# Nanobody design against a WG containing repeat-containing protein

Our target is a WG containing repeat-containing protein from Bacillales, possibly a single domain of it: MKLYFQNEYLGEIQGASVEGMWMNGRIIPSKNMNRFKDFFAEIVNEESGFAEIDDKEGWLEEDNWFVVDKENGRRGICLPAIYHDGEINWRWR

Our starting nanobody, numbered sequentially like the target, is: QVQLVESGGALVQPGGSLRLSCAASGFRVKYSNMRWYRQAPGKEREWVAYIEWDGGDTSYEDSVKGRFTISRDDARNTVYLQMNSLKPEDTAVYYCAKDLEIFGRTTTFSWGQGTQVTVSS

The two are predicted to dock like this:
Amino acid sequence: MKLYFQNEYLGEIQGASVEGMWMNGRIIPSKNMNRFKDFFAEIVNEESGFAEIDDKEGWLEEDNWFVVDKENGRRGICLPAIYHDGEINWRWR
Amino acid sequence: QVQLVESGGALVQPGGSLRLSCAASGFRVKYSNMRWYRQAPGKEREWVAYIEWDGGDTSYEDSVKGRFTISRDDARNTVYLQMNSLKPEDTAVYYCAKDLEIFGRTTTFSWGQGTQVTVSS
């Protein structure tokens, strides 16, 4: 499985499994992930509560996030959680 | 670009009702957890109401429970707050917000410019 933001390849997802409505796996990032790393660090390290993000590039738009897989093609996802240790969790749209 | 535009705020007497609207663009309300917050002058923002995208479950801050109802119209990409039995302590700027669900946790990341609700005799 391969993670995309719009048409930008962000990395390969390995060991994907299902738990309820959540997909879980580990991502091997591409070089393109570097510009997103501070963003993901912020969203996974925040507790429930008040946070303000000015999103000009559409990173918070779920319609911009996709997983591509050989058998099922390009599928939309909700915004994924990506941790610094390479863990990734997402829900299908 | 994610945008949220709140409307429907007004001056009302105690015991009155208002319906607030939040028009969303740049994302689908259908796939989003949505909130209302409010902020009174000189006070911190406090959450008011919450609606989940999956299944539509709702929750409310204790002081508004039974008086306020959050709802949405996915076809219009709009969120509502029906406010009944309004009290002077409900006076605030009301903000609509988009939440993110991060694997069992929820964090608010976007909100609009707000709409003023004033409850006074």
């Amino acid at each position: 499985m391969k993670l995309y933001f719009q048409n930008e390849y962000l990395g390969e997802i390995q060991g994907a499994s299902v738990e309820g409505m959540w997909m879980n796996g580990r991502i091997i990032p591409s070089k393109n992930m570097n510009r997103f790393k501070d963003f993901f660090a912020e969203i996974v390290n925040e507790e429930s509560g008040f946070a303000e993000i000015d999103d000009k590039e559409g990173w918070l738009e779920e319609d911009n996030w996709f997983v591509v897989d050989k058998e099922n093609g390009r599928r939309g996802i909700c915004l994924p959680a990506i941790y610094h240790d390479g863990e990734i969790n997402w829900r299908w749209r | 670009q994610v945008q949220l535009v709140e409307s429907g705020g007004a001056l009302v007497q105690p015991g009155g009702s208002l319906r607030l609207s939040c028009a969303a663009s740049g994302f689908r309300v259908k796939y989003s957890n949505m909130r209302w917050y409010r902020q009174a002058p000189g006070k911190e923002r406090e959450w008011v109401a919450y609606i989940e995208w999956d299944g539509g479950d709702t929750s409310y801050e204790d002081s508004v429970k039974g008086r306020f109802t959050i709802s949405r119209d996915d076809a219009r990409n709009t969120v509502y707050l029906q406010m009944n039995s309004l009290k002077p302590e409900d006076t605030a700027v009301y903000y609509c917000a988009k939440d993110l669900e991060i694997f069992g946790r929820t964090t608010t990341f976007s909100w609009g410019q707000g709409t003023q609700v004033t409850v006074s005799s």

Every structure and outcome here is a computed prediction, untested by experiment.

## R28T, F103P and F109V

When you put R28T, F103P and F109V into the binder, predicted affinity rises. The starting design has no reliable placement, but now, in CDR3, P103 rests against target W22 and N89, and V109 against target F50 and I53. T28, in CDR1, just grazes target E62. Smaller side chains may let the loops settle, though we cannot apportion credit. This mutant becomes our reference, the design to beat.

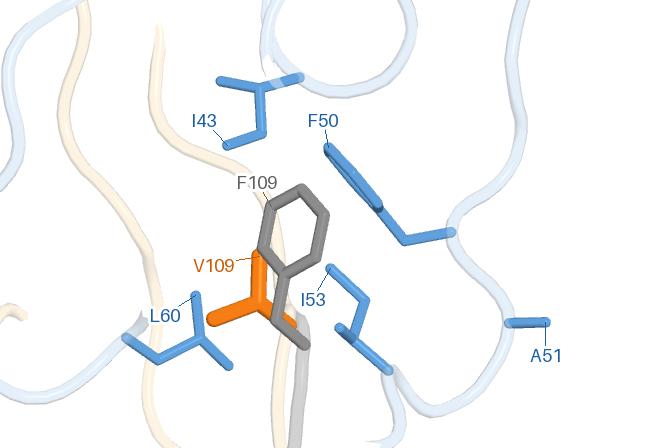
F109V, with the old side chain gray, the new one orange, and target I43, F50, I53 and L60 blue. Dashes in these pictures mark polar contacts in a single prediction; the discussion ignores those that don't recur across predictions.

## G26P, Y31N and P103D

The G26P, Y31N, P103D form is predicted to grip less tightly, and its placement becomes uncertain. In the reference, G26 only skims the target, but Y31 lies against target C78 and R93, and P103 against target W22. Small polar groups may replace those rings poorly. We keep the reference.

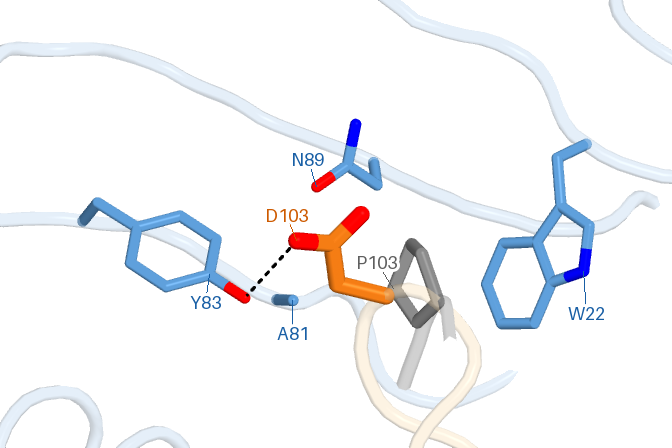
P103D near target W22, A81, Y83 and N89.

## P103F and T108I

P103F with T108I leaves the modelled hold far looser, with no convincing pose. T108 only brushes target F50 in the reference, so I suspect the loss of proline beside target W22, although this pair cannot establish that.

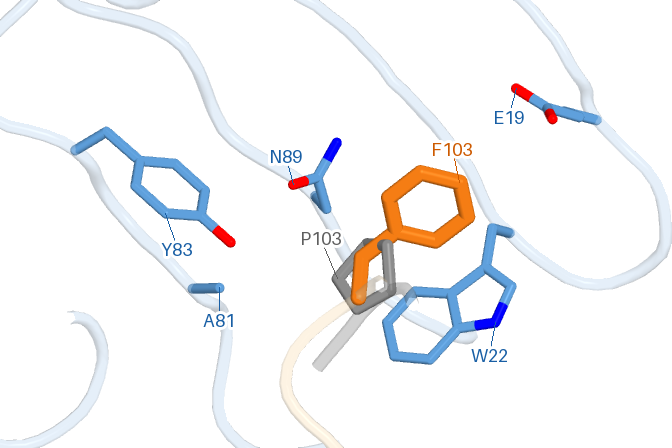
P103F near target E19, W22, Y83 and N89.

## T108N and V109F

For T108N with V109F, the computed verdict is a greatly impaired binder. No dependable pose emerges. Phenylalanine may be too bulky where valine fits against target F50 and I53, but the asparagine could also contribute.

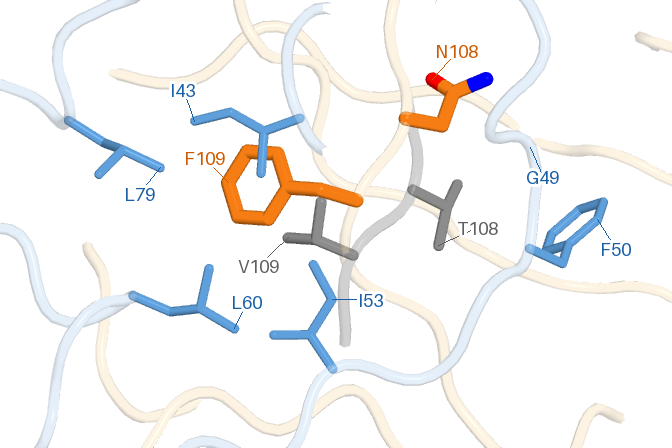
T108N and V109F near target G49, F50, I53 and L60.

## I102F

Next we evaluate I102F, which helps predicted binding. In CDR3, isoleucine touches target A81, whereas phenylalanine reaches target I43 too, plausibly filling a hydrophobic patch more completely. Elsewhere, framework Y37 gains contact with target F50, while binder Q1 and Y31 lose backbone hydrogen bonds. This mutant is our new reference.

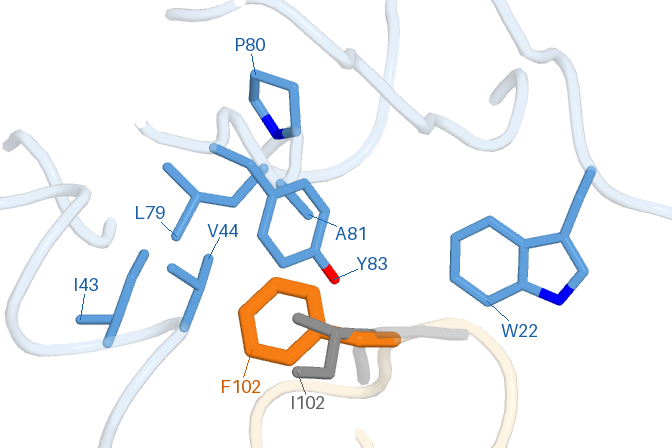
I102F near target I43, V44, A81 and Y83.

## P103F, T108P and V109I

Together, P103F, T108P and V109I make the nanobody bind far worse in the prediction, with no reliable placement. In the current reference, the T108 backbone hydrogen-bonds to the backbone of target G49 and A51, and V109 meets target L60. Proline lacks an amide hydrogen, so it may break that pairing, and the P103 ring is lost as well.

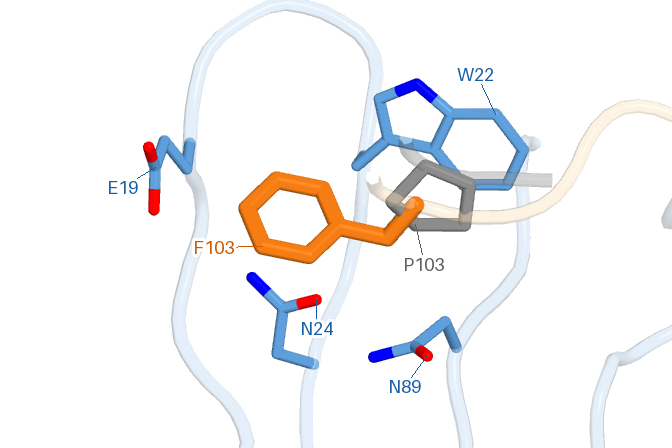
P103F near target E19, W22, N24 and N89.

## F102S

When you put in F102S, expected affinity falls. Serine makes a hydrogen bond to target Y83 but gives up the packing against target I43 and A81. Apparently that bond does not repay the lost nonpolar surface, so phenylalanine stays.

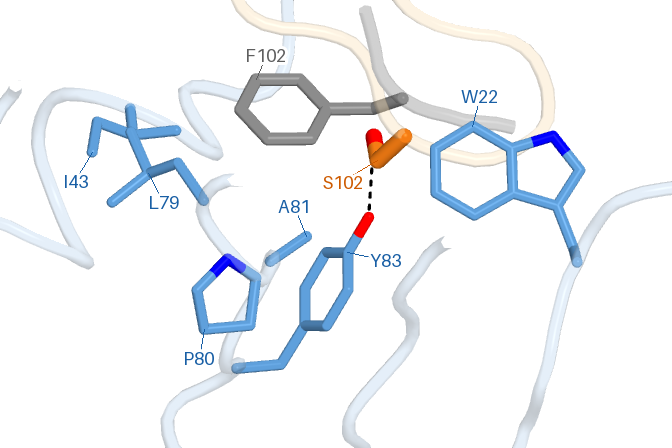
F102S near target I43, A81 and Y83.

## T28Q, L100F and V109G

The T28Q, L100F, V109G form grips less tightly in the model, and the pose shifts. Q28 keeps a hydrogen bond to target D63 but loses those to E61. F100 trades target I43 for I53 and L60, while G109, lacking a side chain, lets go of L60. Binder W53 and E101 also lose packing, so the cost may be spread widely.

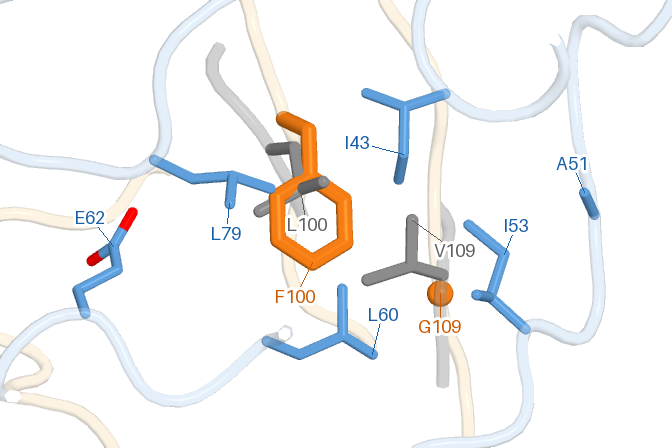
L100F and V109G near target I43, I53, L60 and L79.

## F27L and L100K

F27L with L100K leaves the predicted hold tighter. Binder position 27 hardly contacts target E61, before or after. L100 lies against target I43 and L79; lysine keeps the L79 contact and hydrogen-bonds to that residue's backbone, a job suited to a long chain with a charged tip. Binder R105 also gains a salt bridge to target E46. We carry both changes into the reference.

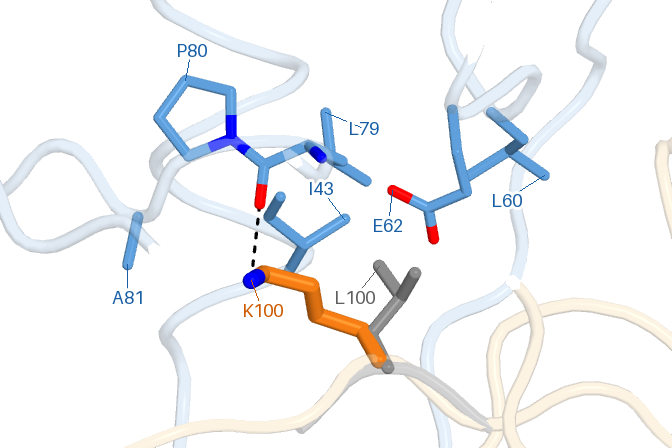
L100K near target I43, E62, L79 and P80.

## G104R

For G104R, the computed verdict is a severely impaired binder, without a trustworthy pose. G104 has no lasting target contact, so lost contacts cannot explain this. Perhaps the loop needs glycine's flexibility or small size.

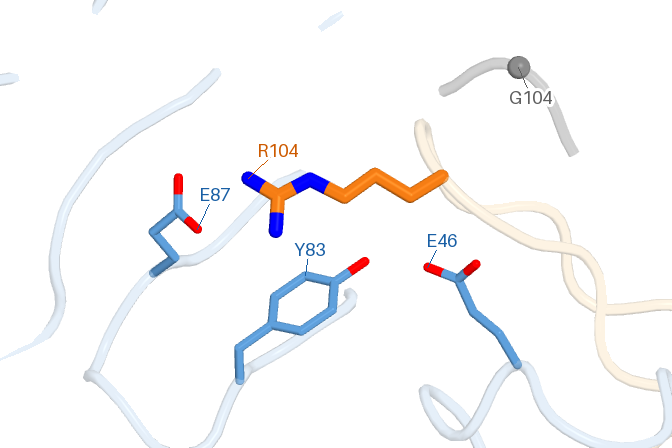
G104R overlaid on the reference pose, near target E46, Y83 and E87.

## L27F, E101D and T107L

Now we evaluate L27F, E101D and T107L, which together hurt predicted binding badly. D101 preserves the contact with target W22 and the salt bridge to R91. L107 trades target A51 for I43. F27 remains peripheral, yet neighbouring T28 loses its hydrogen bonds to target E61, which suggests a disturbed CDR1.

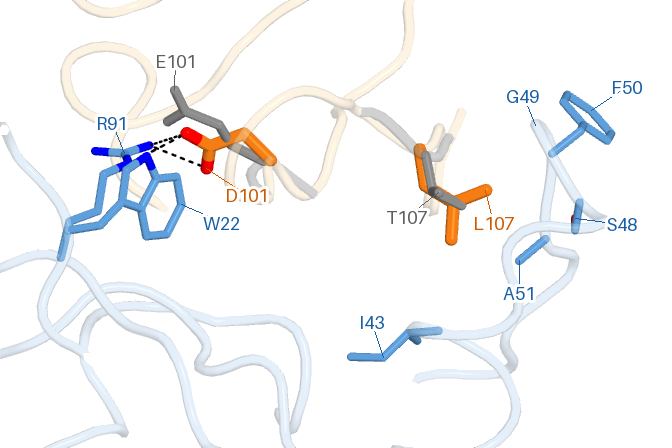
E101D and T107L near target W22, I43, F50 and R91.

## F102R

F102R is predicted to make the nanobody bind far worse, and its placement is unresolved. In the reference, phenylalanine sits against target V44 and A81, nonpolar residues that probably offer little compensation for burying a charge.

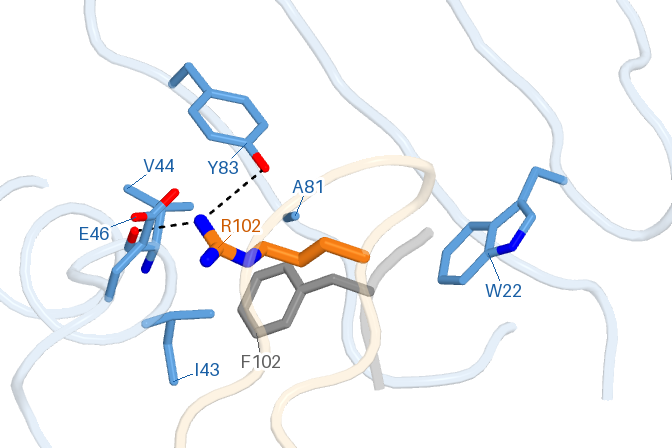
F102R near target V44, E46, A81 and Y83.

## L27F

When you put in L27F alone, predicted affinity falls sharply, and no reliable pose remains. So leucine matters, at least alongside binder K100. Its glancing contact with target E61 does not explain why; it may help shape CDR1.

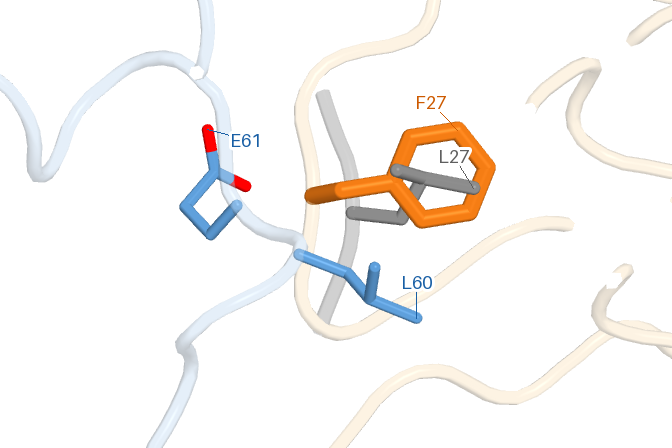
L27F overlaid on the reference pose, near target L60 and E61.

## G104R and T108V

The G104R, T108V form is expected to grip far less tightly, and it finds no convincing placement. Valine removes a hydroxyl where the binder pairs with target G49 and A51. But G104R alone already does comparable damage, so we learn little about valine.

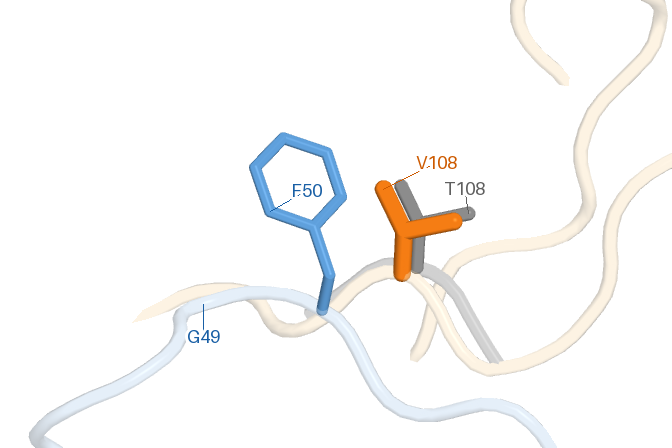
T108V near target G49 and F50.

## D99L and T108V

D99L with T108V leaves the modelled hold looser. Binder position 99 makes no persistent target contact either way. V108 loses threonine's backbone bonds to target G49 and A51 and its packing against F50, and binder T107 loses contacts too. That stretch seems to peel away, though either change could be responsible.

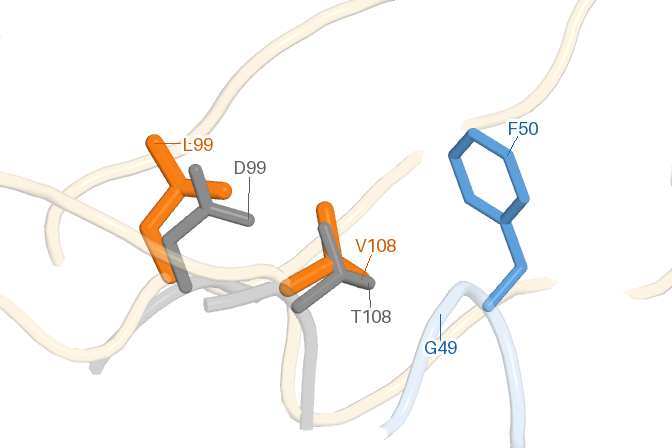
D99L and T108V, with target G49 and F50.

## P103F

Evaluated alone, P103F greatly hurts predicted binding and leaves no dependable pose. This change could therefore account for the earlier losses in mutants carrying it. Proline probably offers both a compact fit against target W22 and N89 and a constrained turn.

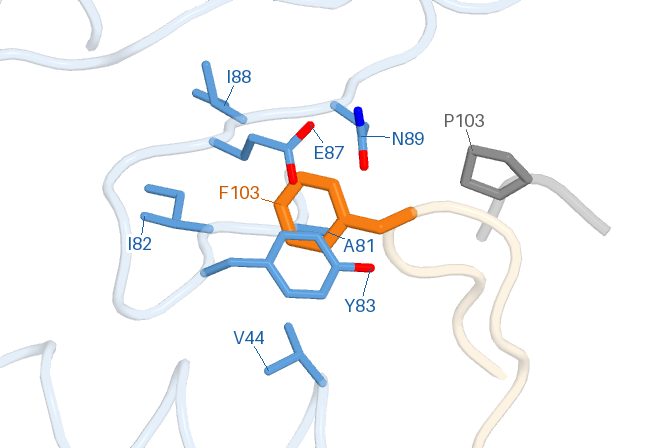
P103F overlaid on the reference pose, near target A81, Y83 and N89.

## D99L and T107L

For D99L with T107L, the predicted verdict is a strongly impaired binder. Position 99 still makes no steady contact, while L107 abandons target G49, F50 and A51 for I43. Framework Y37 also loses target F50. Leucine may be too large to lie along this target loop, although its effect is not isolated.

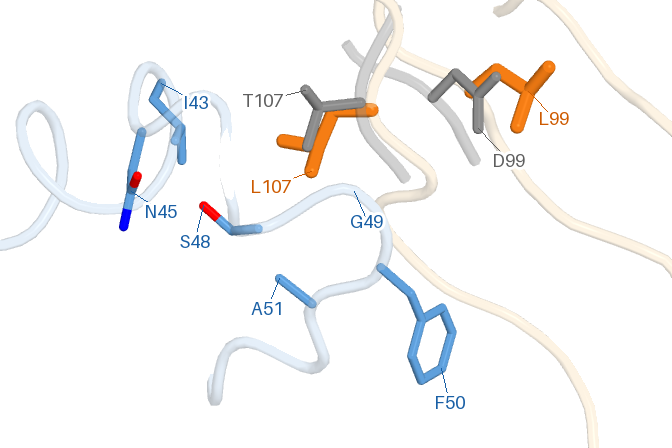
D99L and T107L, with target I43, G49, F50 and A51.

## F102L

With F102L, the nanobody is predicted to bind about as well as the reference. Leucine keeps target V44 but loses A81. Binder K100 gains a salt bridge to target E62, while binder R105 loses its own to target E46. Another sizeable hydrophobic residue seems adequate here, but the reference stays.

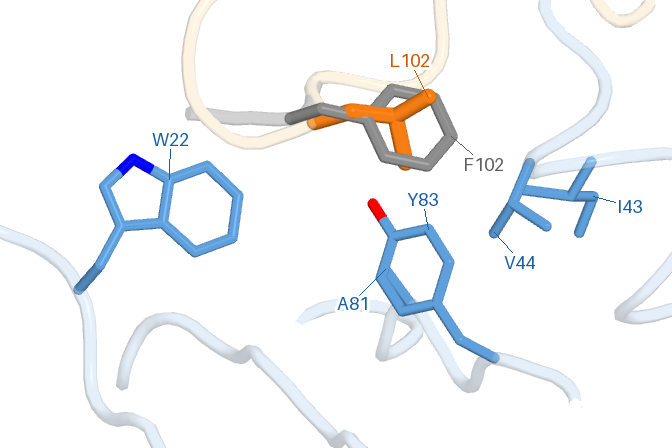
F102L near target I43, V44, A81 and Y83.

## What this target wants

The best design overall carries F27L, R28T, L100K, I102F, F103P and F109V: QVQLVESGGALVQPGGSLRLSCAASGLTVKYSNMRWYRQAPGKEREWVAYIEWDGGDTSYEDSVKGRFTISRDDARNTVYLQMNSLKPEDTAVYYCAKDKEFPGRTTTVSWGQGTQVTVSS

It is predicted to bind far better than the start, with moderate confidence in the interface.

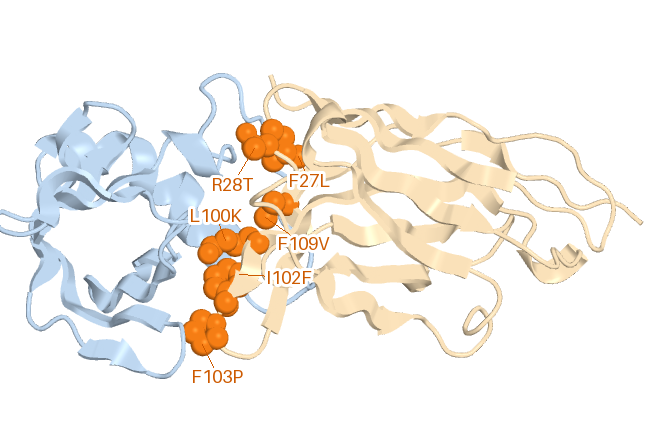
The final complex, with the target pale blue, the binder pale orange and changed side chains as orange spheres.

The predictions favor an interface led by CDR3. They prefer a sizeable hydrophobic side chain at binder position 102, against target V44 and A81, then proline at 103 and glycine at 104. Threonines at 107 and 108 along target G49 to A51, valine at 109 beside target L60, and lysine at 100 beside target L79 also fit, though that evidence comes from combined changes.

In CDR1, they favor leucine at 27, with T28 hydrogen-bonding to target E61. The binder's aromatic Y31 and W53 meet target R93, and framework Y37 and W111 cover target F50. Its acidic D54 and E101 pair with target R91, and its R105 with target E46.

The predictions argue against serine or arginine at 102, phenylalanine at 27 or 103, arginine at 104 and, less certainly, extra bulk from 107 to 109. They also favor care with residues that scarcely meet the target, since these may shape the loops that do.